The target is a serine hydrolase domain-containing protein from leotiomyceta, possibly a single domain of it.

Target sequence: MRFLCLHGASTSGAIFRAQTAAFRDKLGPGHLFDFVDAPHACPAGPGIAAFFPEPYYSFWRSTDAAEVAQTHHWLLERLRQPEPYDALLCFSQGCAVAASLIVAHQNETPELALPFRAVIFICGGPPLPILADWGLPIPRAAWEVHERTARELWEQATAKQAQLLARRAKAQSSFSSSAGEAGRLESDRDDPWTLPAINPCDAFGLDLTRFPESCRLHLPTVHIYGRQDPRCPSAWQLALLSDPTDRLVYDHGGAHEIPRTTRVSEAIAGAVAWLDDRLARRSG

Starting binder sequence: MRVYVDGLDLEFENLEEFVKAAIPFFFGDDDDDDDDDDEAFAEEMLETIKGRKEITDDGDIVLPFFPP

Here is the predicted structure of the unmutated complex.
Amino acid sequence: MRFLCLHGASTSGAIFRAQTAAFRDKLGPGHLFDFVDAPHACPAGPGIAAFFPEPYYSFWRSTDAAEVAQTHHWLLERLRQPEPYDALLCFSQGCAVAASLIVAHQNETPELALPFRAVIFICGGPPLPILADWGLPIPRAAWEVHERTARELWEQATAKQAQLLARRAKAQSSFSSSAGEAGRLESDRDDPWTLPAINPCDAFGLDLTRFPESCRLHLPTVHIYGRQDPRCPSAWQLALLSDPTDRLVYDHGGAHEIPRTTRVSEAIAGAVAWLDDRLARRSG
Amino acid sequence: MRVYVDGLDLEFENLEEFVKAAIPFFFGDDDDDDDDDDEAFAEEMLETIKGRKEITDDGDIVLPFFPP
């Protein structure tokens, strides 16, 4: 499969290449990954500048309708290749970019084919500000979850950075990332390949039963996330916007990250193989 | 050979320790290395920094990554 790879905010194509190296090493030679840099230079995310040189990028500076349209135009130009892409591979902000493009396409140009046939979402949620601009009423409870979980993620990232910068003076400090763990683990969660039981009428403040078909994902999708990610509820919301007969989910058990363990890397490689097989059936 | 990150006043004993310090920011805090595949990440990371590193007369590595 040929992938166009969309990195997270305040990182880069090169950083995403490094971030995905472990699972890509499990795939063998039959897959191609094109790592792009987003159009807007920006400061590094917390801790990133210690390990990777500038420049760093984001796909948009704001989610204003004009900026989103410019990002979509830029992405569509990148997707126009003599040899088409099979899928997008997305992390964090890259997931919101891909989902917003699909929704915009389905509302504005549904008669045209998308220049890709599938998406792999890693640690990403629905583009709520952009869906609101399309006139989908987003309840206050959903905004409160979105804002709180974004704040918790930022706090975790800045704590990691602070601990790194204190390294020379540090003797016995330890860091714990448990923010997404405490409030939601009520059921037995021994199967990473299934979504938890989530009421579609109240998915962390969203009523997904009120989403029009033009705001749903009508293509094969893979959703990879970690239950310890403060943003994990957003990843579950995004998965619930896809067709359950045409999606695969995987809970890697970690936080806002792509774990490098053999178990997780082989699971992600298996998800790519599942998607490749799915696309081969649809081509028939 | 030591690794220095200029502007952040960070120092590592070697490239392996530099790579290990990056792990929590991309892969999570994992104390058990038996099931980890650090080699692929290390290769990509070091290739990315290859054009930006400077070597001192003593053979140490300086990484001028902190933005001006």

All structures and binding effects here are model predictions, and experiments might show something different.

The first design combines D36Y and E44Q. Binder Asp36, in an acidic loop, forms a salt bridge with target Arg260, while Glu44, in helix 2, rests against target Arg17 and Ala18 and pairs with Arg24. The predicted effect on binding is strongly unfavorable. No reliable complex emerges, possibly because this binder cannot spare both salt bridges. The starting design remains the running best.

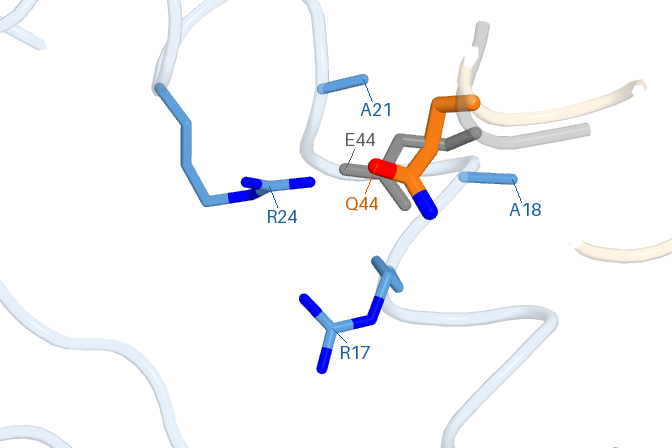
E44Q is shown with target Arg17, Ala18, Ala21 and Arg24, with the old side chain gray, the new one orange and the target residues blue. Here and below, any dashes link polar atoms that lie close in one sampled model; the text counts only contacts that most of the models share.

The second design introduces L8F, F12V and D36Q. The binder's loop residue Leu8 contacts target Ala50 and Leu165, Phe12 in strand 2 grazes target Phe51 and Arg167, and Asp36 pairs with target Arg260. In silico, the set should lower affinity sharply. The binder cannot be placed with confidence. Reshaped hydrophobic side chains and the lost charge are both plausible causes.

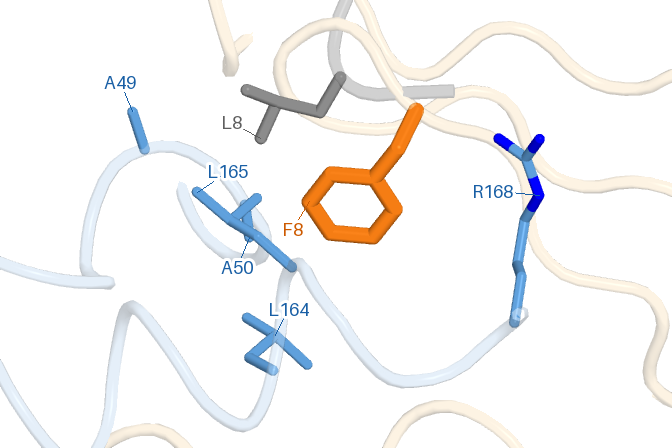
L8F is overlaid on the earlier pose, near target Ala50, Leu164, Leu165 and Arg168.

The third design carries L10K, A22L and F25L. Binder Leu10, in strand 2, lies against target Leu164 and Leu165. In helix 1, Ala22 touches target Phe51, and Phe25 reaches Gly47, Phe51, Lys160, Gln161 and Leu164 of the target. The combination is a large predicted loss for binding, with no dependable pose. Adding charge, adding bulk and removing a ring could each disturb this largely nonpolar contact.

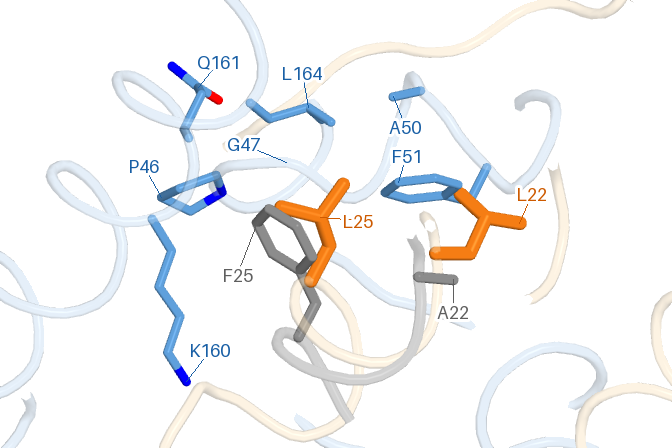
F25L and A22L are overlaid on the earlier pose, near target Gly47, Phe51, Lys160, Gln161 and Leu164.

Next, V5R is examined, in binder strand 1, where valine contacts target Ala50. Modelled binding is diminished by it. Arg5 forms a salt bridge with target Glu54, and binder Val3 and Leu8 gain contacts with target Ala50 and Ala49, respectively. However, binder Phe65 leaves target Phe51 and Phe52, suggesting that the new charge pair does not repay the lost aromatic packing.

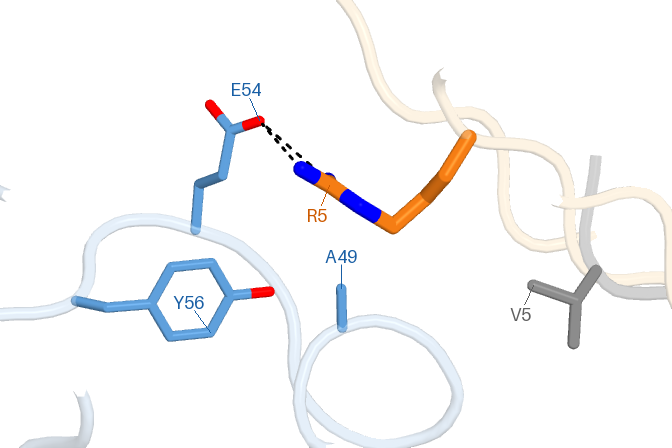
V5R is shown with target Ala49, Glu54 and Tyr56, the old binder overlaid on the new pose.

D37Y replaces a binder loop aspartate that sits close to the like charge of target Asp25. Binding drops, per the model. Tyr37 only brushes target Arg260, and binder Phe65 loses contact with target Phe51. Removing the repulsion is apparently not enough when the replacement is a bulky ring with no good partner.

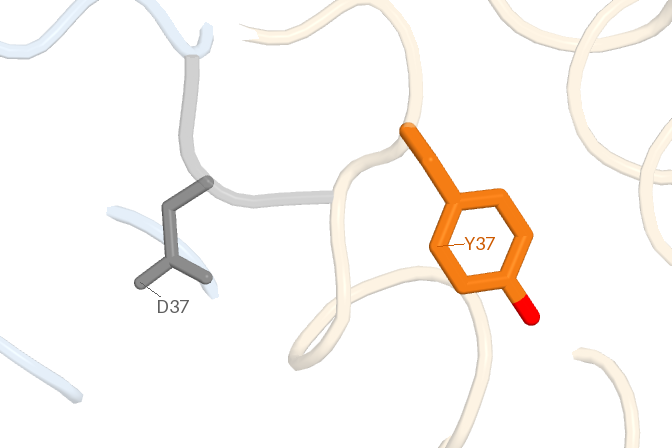
D37Y is shown, with no target residue close enough to be drawn.

D38Y is evaluated in binder helix 2, where aspartate lies against target Arg260 and forms a salt bridge with it. The computed call is unfavorable. Tyr38 makes only glancing contact with the arginine. Binder Asp37 picks up interactions with target Lys26, Thr261 and the Thr262 backbone, but these seem not to offset the lost charge pair.

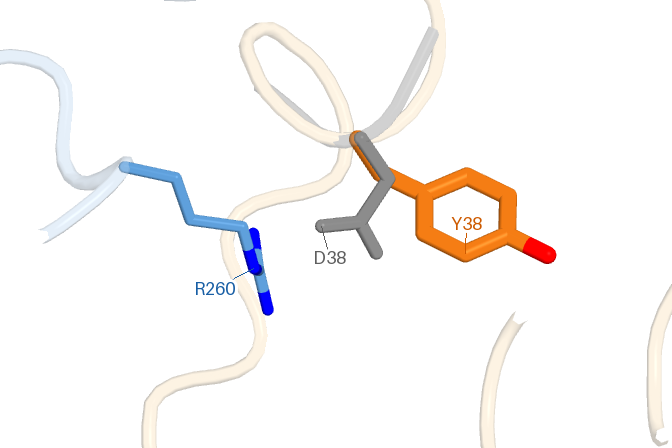
D38Y is shown with target Arg260.

D34E lengthens a binder loop residue that has no persistent contact with the target. In silico, it should raise affinity. Glu34 also lacks a lasting partner, while the binder's Val5 leaves target Ala50, its Phe27 leaves target Gln19, and its Phe26 loses a backbone hydrogen bond to target Ile258. The contacts do not explain the gain. This design becomes the running best.

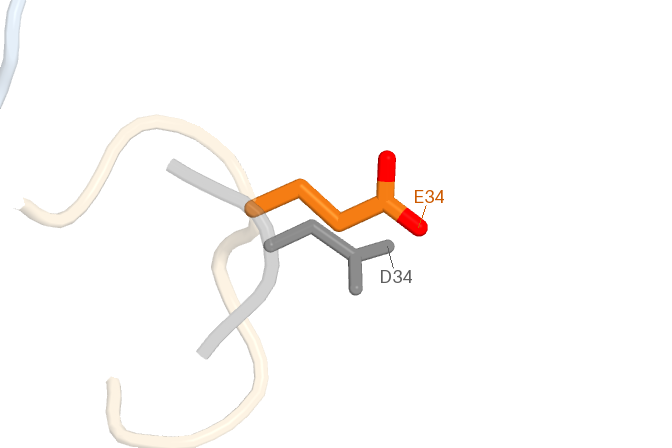
D34E is shown, with no target residue near enough to appear.

The eighth design adds F18W and D37N. Binder Phe18, in helix 1, contacts target Phe51. Binder Asp37 still sits near target Asp25 and now shares a backbone hydrogen bond with target Arg260. The pair is a predicted gain for binding. Trp18 retains the Phe51 contact and hydrogen-bonds to the backbone of target Ala50. Asn37 keeps its backbone bond, touches target Ala22 and hydrogen-bonds to Asp25, turning a repulsion into an attraction with little change in size. Either substitution could be responsible, and both pass into the running best.

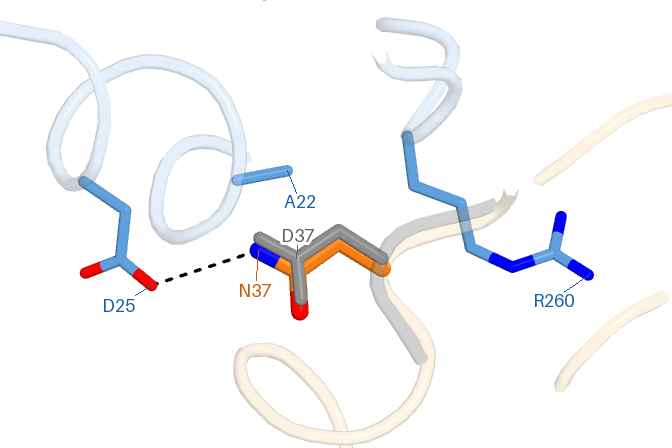
D37N is shown with target Ala22, Asp25 and Arg260.

F65L is examined near the binder's C-terminus, where the phenylalanine covers target Ala50, Phe51, Phe52 and Pro53. Predicted binding is essentially unaffected. Leu65 keeps all but Ala50, and binder Phe66 reaches target Ala49, although two contacts elsewhere weaken. A large aliphatic side chain seems adequate here. The running best keeps Phe65.

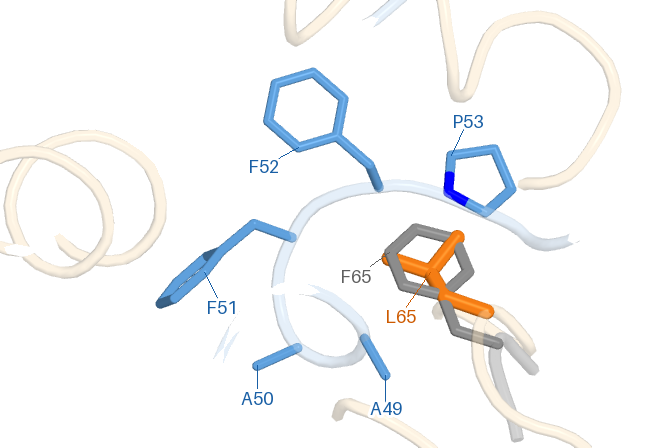
F65L is shown with target Ala49, Ala50, Phe51, Phe52 and Pro53.

A22Q changes only the binder's helix 1 alanine that touches target Phe51. Binding falls steeply, per the model, and no trustworthy complex is obtained. There is probably too little room for a larger side chain, which would also fit the third design, containing A22L.

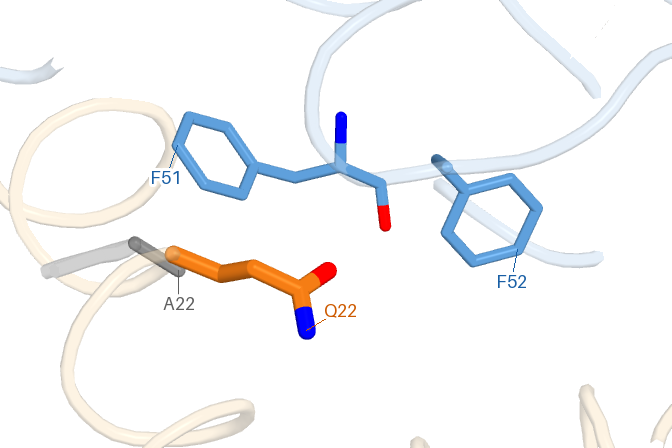
A22Q is shown with target Phe51 and Phe52.

The eleventh design combines A21E, D36Y and E44Q. Binder Ala21, in helix 1, touches target Phe51, while Asp36 and Glu44 pair with target Arg260 and Arg24, respectively. The computed call is neutral. Glu21 keeps the Phe51 contact and gains a salt bridge with target Arg167. Tyr36 lies against target Arg260 and Thr261, and Gln44 stays on target Arg17 and Ala18, but both original salt bridges are gone. The same two substitutions were costly in the first design, so Glu21 or the improvements made since may be compensating. The running best is unchanged.

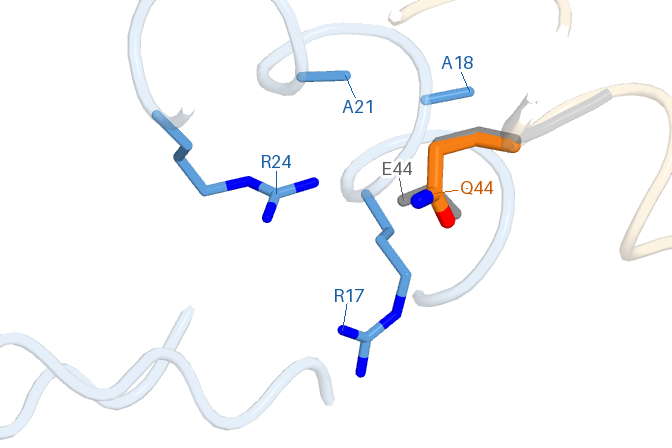
E44Q is shown with target Arg17, Ala18, Ala21 and Arg24.

The twelfth design introduces N37W and T48L. Binder Asn37 touches target Ala22 and hydrogen-bonds to target Asp25 and the Arg260 backbone, while Thr48, in helix 2, contacts target Phe52 and Pro53. In silico, the pair should lower affinity greatly. Leu48 meets target Ala14 and Phe52, but Trp37 finds no stable partner, and binder Asp35 loses its backbone hydrogen bond with target Thr262. As with tyrosine, a large ring at position 37 may displace the loop, though T48L could also contribute.

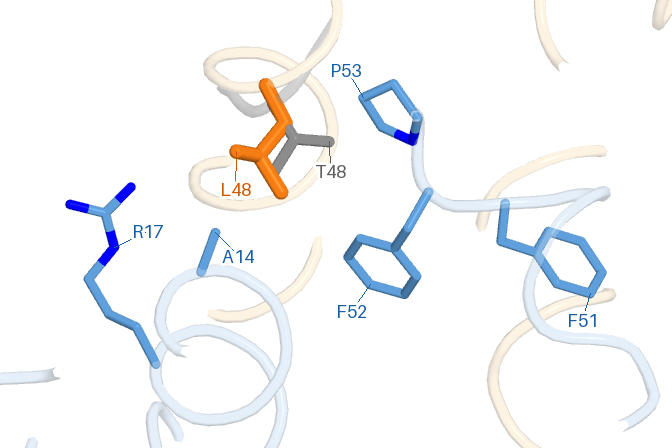
T48L is shown with target Ala14, Arg17, Phe51, Phe52 and Pro53.

The thirteenth design carries D32P, D35E and P67K, all in binder loops. Asp32 and Pro67 make no lasting target contact, whereas Asp35 engages target Thr262 through both backbone and side chain. The set is a predicted gain for binding. Pro32 remains unengaged, Glu35 keeps only the backbone-to-backbone bond, and Lys67 grazes target Glu54. Binder Glu34 now reaches target Arg263, while Leu10 leaves target Arg168. Proline may stiffen the loop, but the contacts offer no clear explanation. All three substitutions enter the running best.

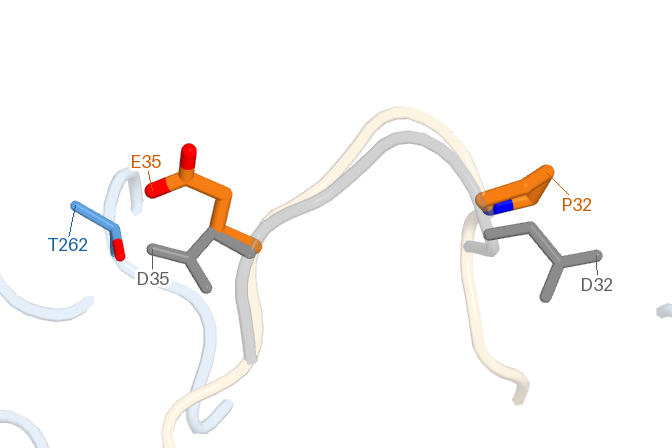
D35E and D32P are shown with target Thr262.

E17D and R52H are examined together. Binder Glu17, in helix 1, has no regular target partner, while the loop residue Arg52 rests on target Pro53 and hydrogen-bonds to the backbone of target Glu54. Modelled binding is about the same. Asp17 forms a salt bridge with target Arg167, and His52 keeps the Pro53 contact but loses the hydrogen bond. The two effects may cancel, and neither substitution is retained.

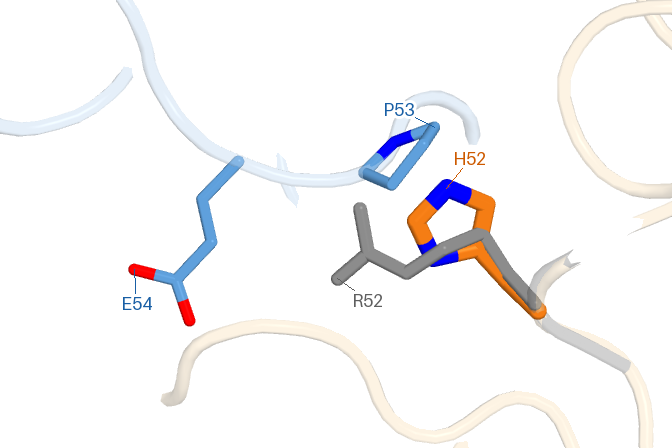
R52H is shown with target Pro53 and Glu54.

The fifteenth design pairs L10E with E44L. Binder Leu10 contacts target Leu164 and Leu165, and Glu44 lies on target Arg17 and Ala18 while pairing with Arg24. Binding drops, per the model. Glu10 keeps only Leu165, and Leu44 preserves the packing without the salt bridge. Other contacts shift, including loss of the hydrogen bond from the binder's Pro24 backbone to target Lys160. A charge beside the target leucines and a missing charge beside Arg24 could both be at fault. The running best stands.

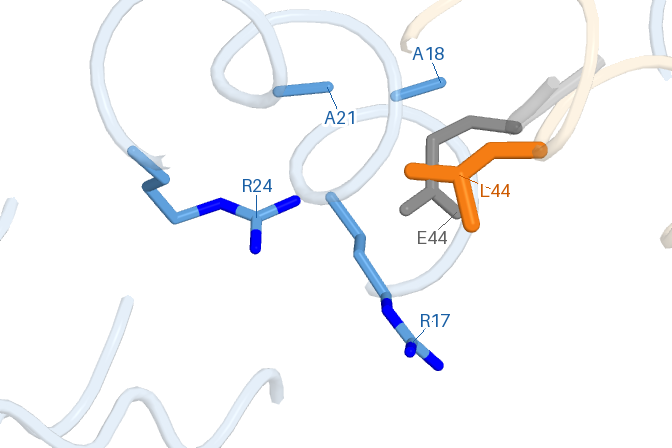
E44L is shown with target Arg17, Ala18, Ala21 and Arg24.

F12H is evaluated in binder strand 2, where the phenylalanine now lies against target Leu164 and Arg167. The predicted call is strongly unfavorable, and the model settles on no credible pose. A smaller, more polar ring probably serves this contact, or the binder's own core, less well. The second design, containing F12V, is consistent with a need for a large nonpolar residue.

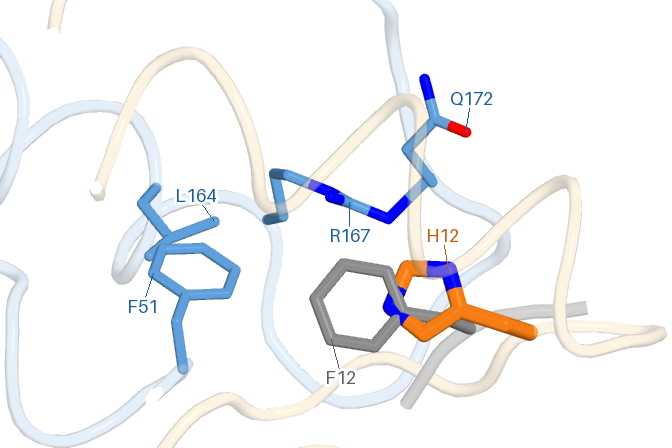
F12H is overlaid on the earlier pose, near target Phe51, Leu164, Arg167 and Gln172.

The seventeenth design introduces L10I and A21K. Binder Leu10 sits against target Leu164 and Leu165, and binder Ala21 against target Phe51. In silico, the pair should lower affinity sharply, and the binding mode becomes uncertain. Lys21 may be repelled by target Arg167, with which glutamate at this position paired, or the branching of Ile10 may fit poorly. The two cannot be separated.

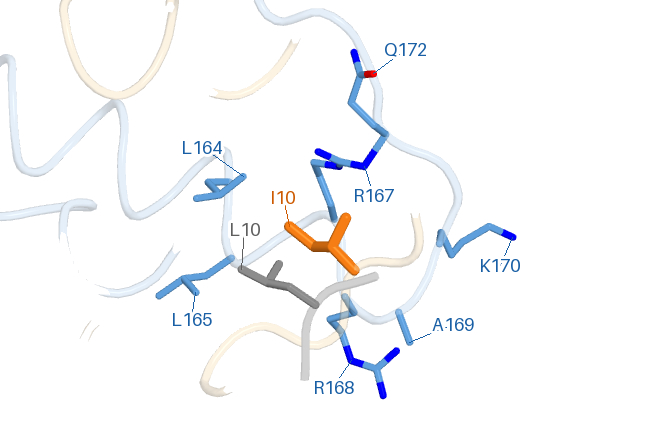
L10I is overlaid on the earlier pose, near target Leu164, Leu165, Arg167 and Arg168.

The best design overall is the thirteenth, which carries F18W, D32P, D34E, D35E, D37N and P67K. It has a confidently modelled interface and is predicted to bind far better than the starting design.

Final binder sequence: MRVYVDGLDLEFENLEEWVKAAIPFFFGDDDPDEEDNDEAFAEEMLETIKGRKEITDDGDIVLPFFKP

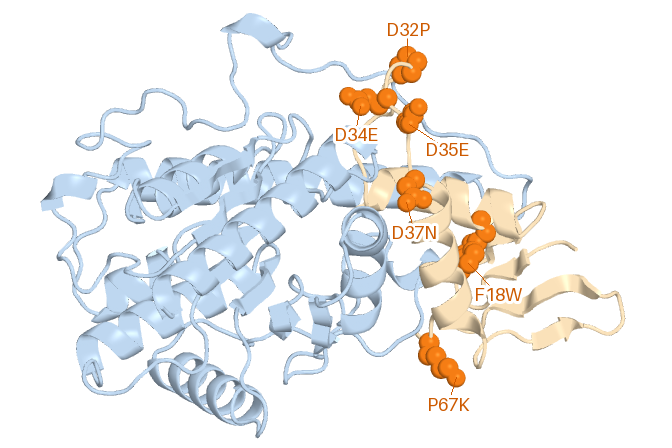
The final complex is shown with the target pale blue, the binder pale orange and the side chains that differ from the start as orange spheres.

For this target, the predictions favor hydrophobic coverage of Phe51, Phe52, Leu164 and Leu165. Binder Trp18, Phe25, Phe26, Phe41, Met45 and Phe65 surround the two phenylalanines, while Leu10 and Phe12 meet the leucines. Position 22 does best as alanine and position 12 as phenylalanine, whereas position 65 accepts leucine. Every design that replaces Leu10 fares worse, although each also carries other substitutions.

The predictions also favor acidic side chains facing the target's arginines: binder Asp30, Asp36 and Asp38 at Arg260, Glu34 at Arg263, and Glu44 at Arg24. The charge at position 38 appears to matter, while those at 36 and 44 can be spared in at least one background. Position 37, facing target Asp25, appears to suit a small, neutral hydrogen-bonding residue such as asparagine. The models argue against bulky rings at 37 and 38, added bulk at 22, a polar ring at 12 and arginine at 5, and, less certainly, against charge at 10 and lysine at 21.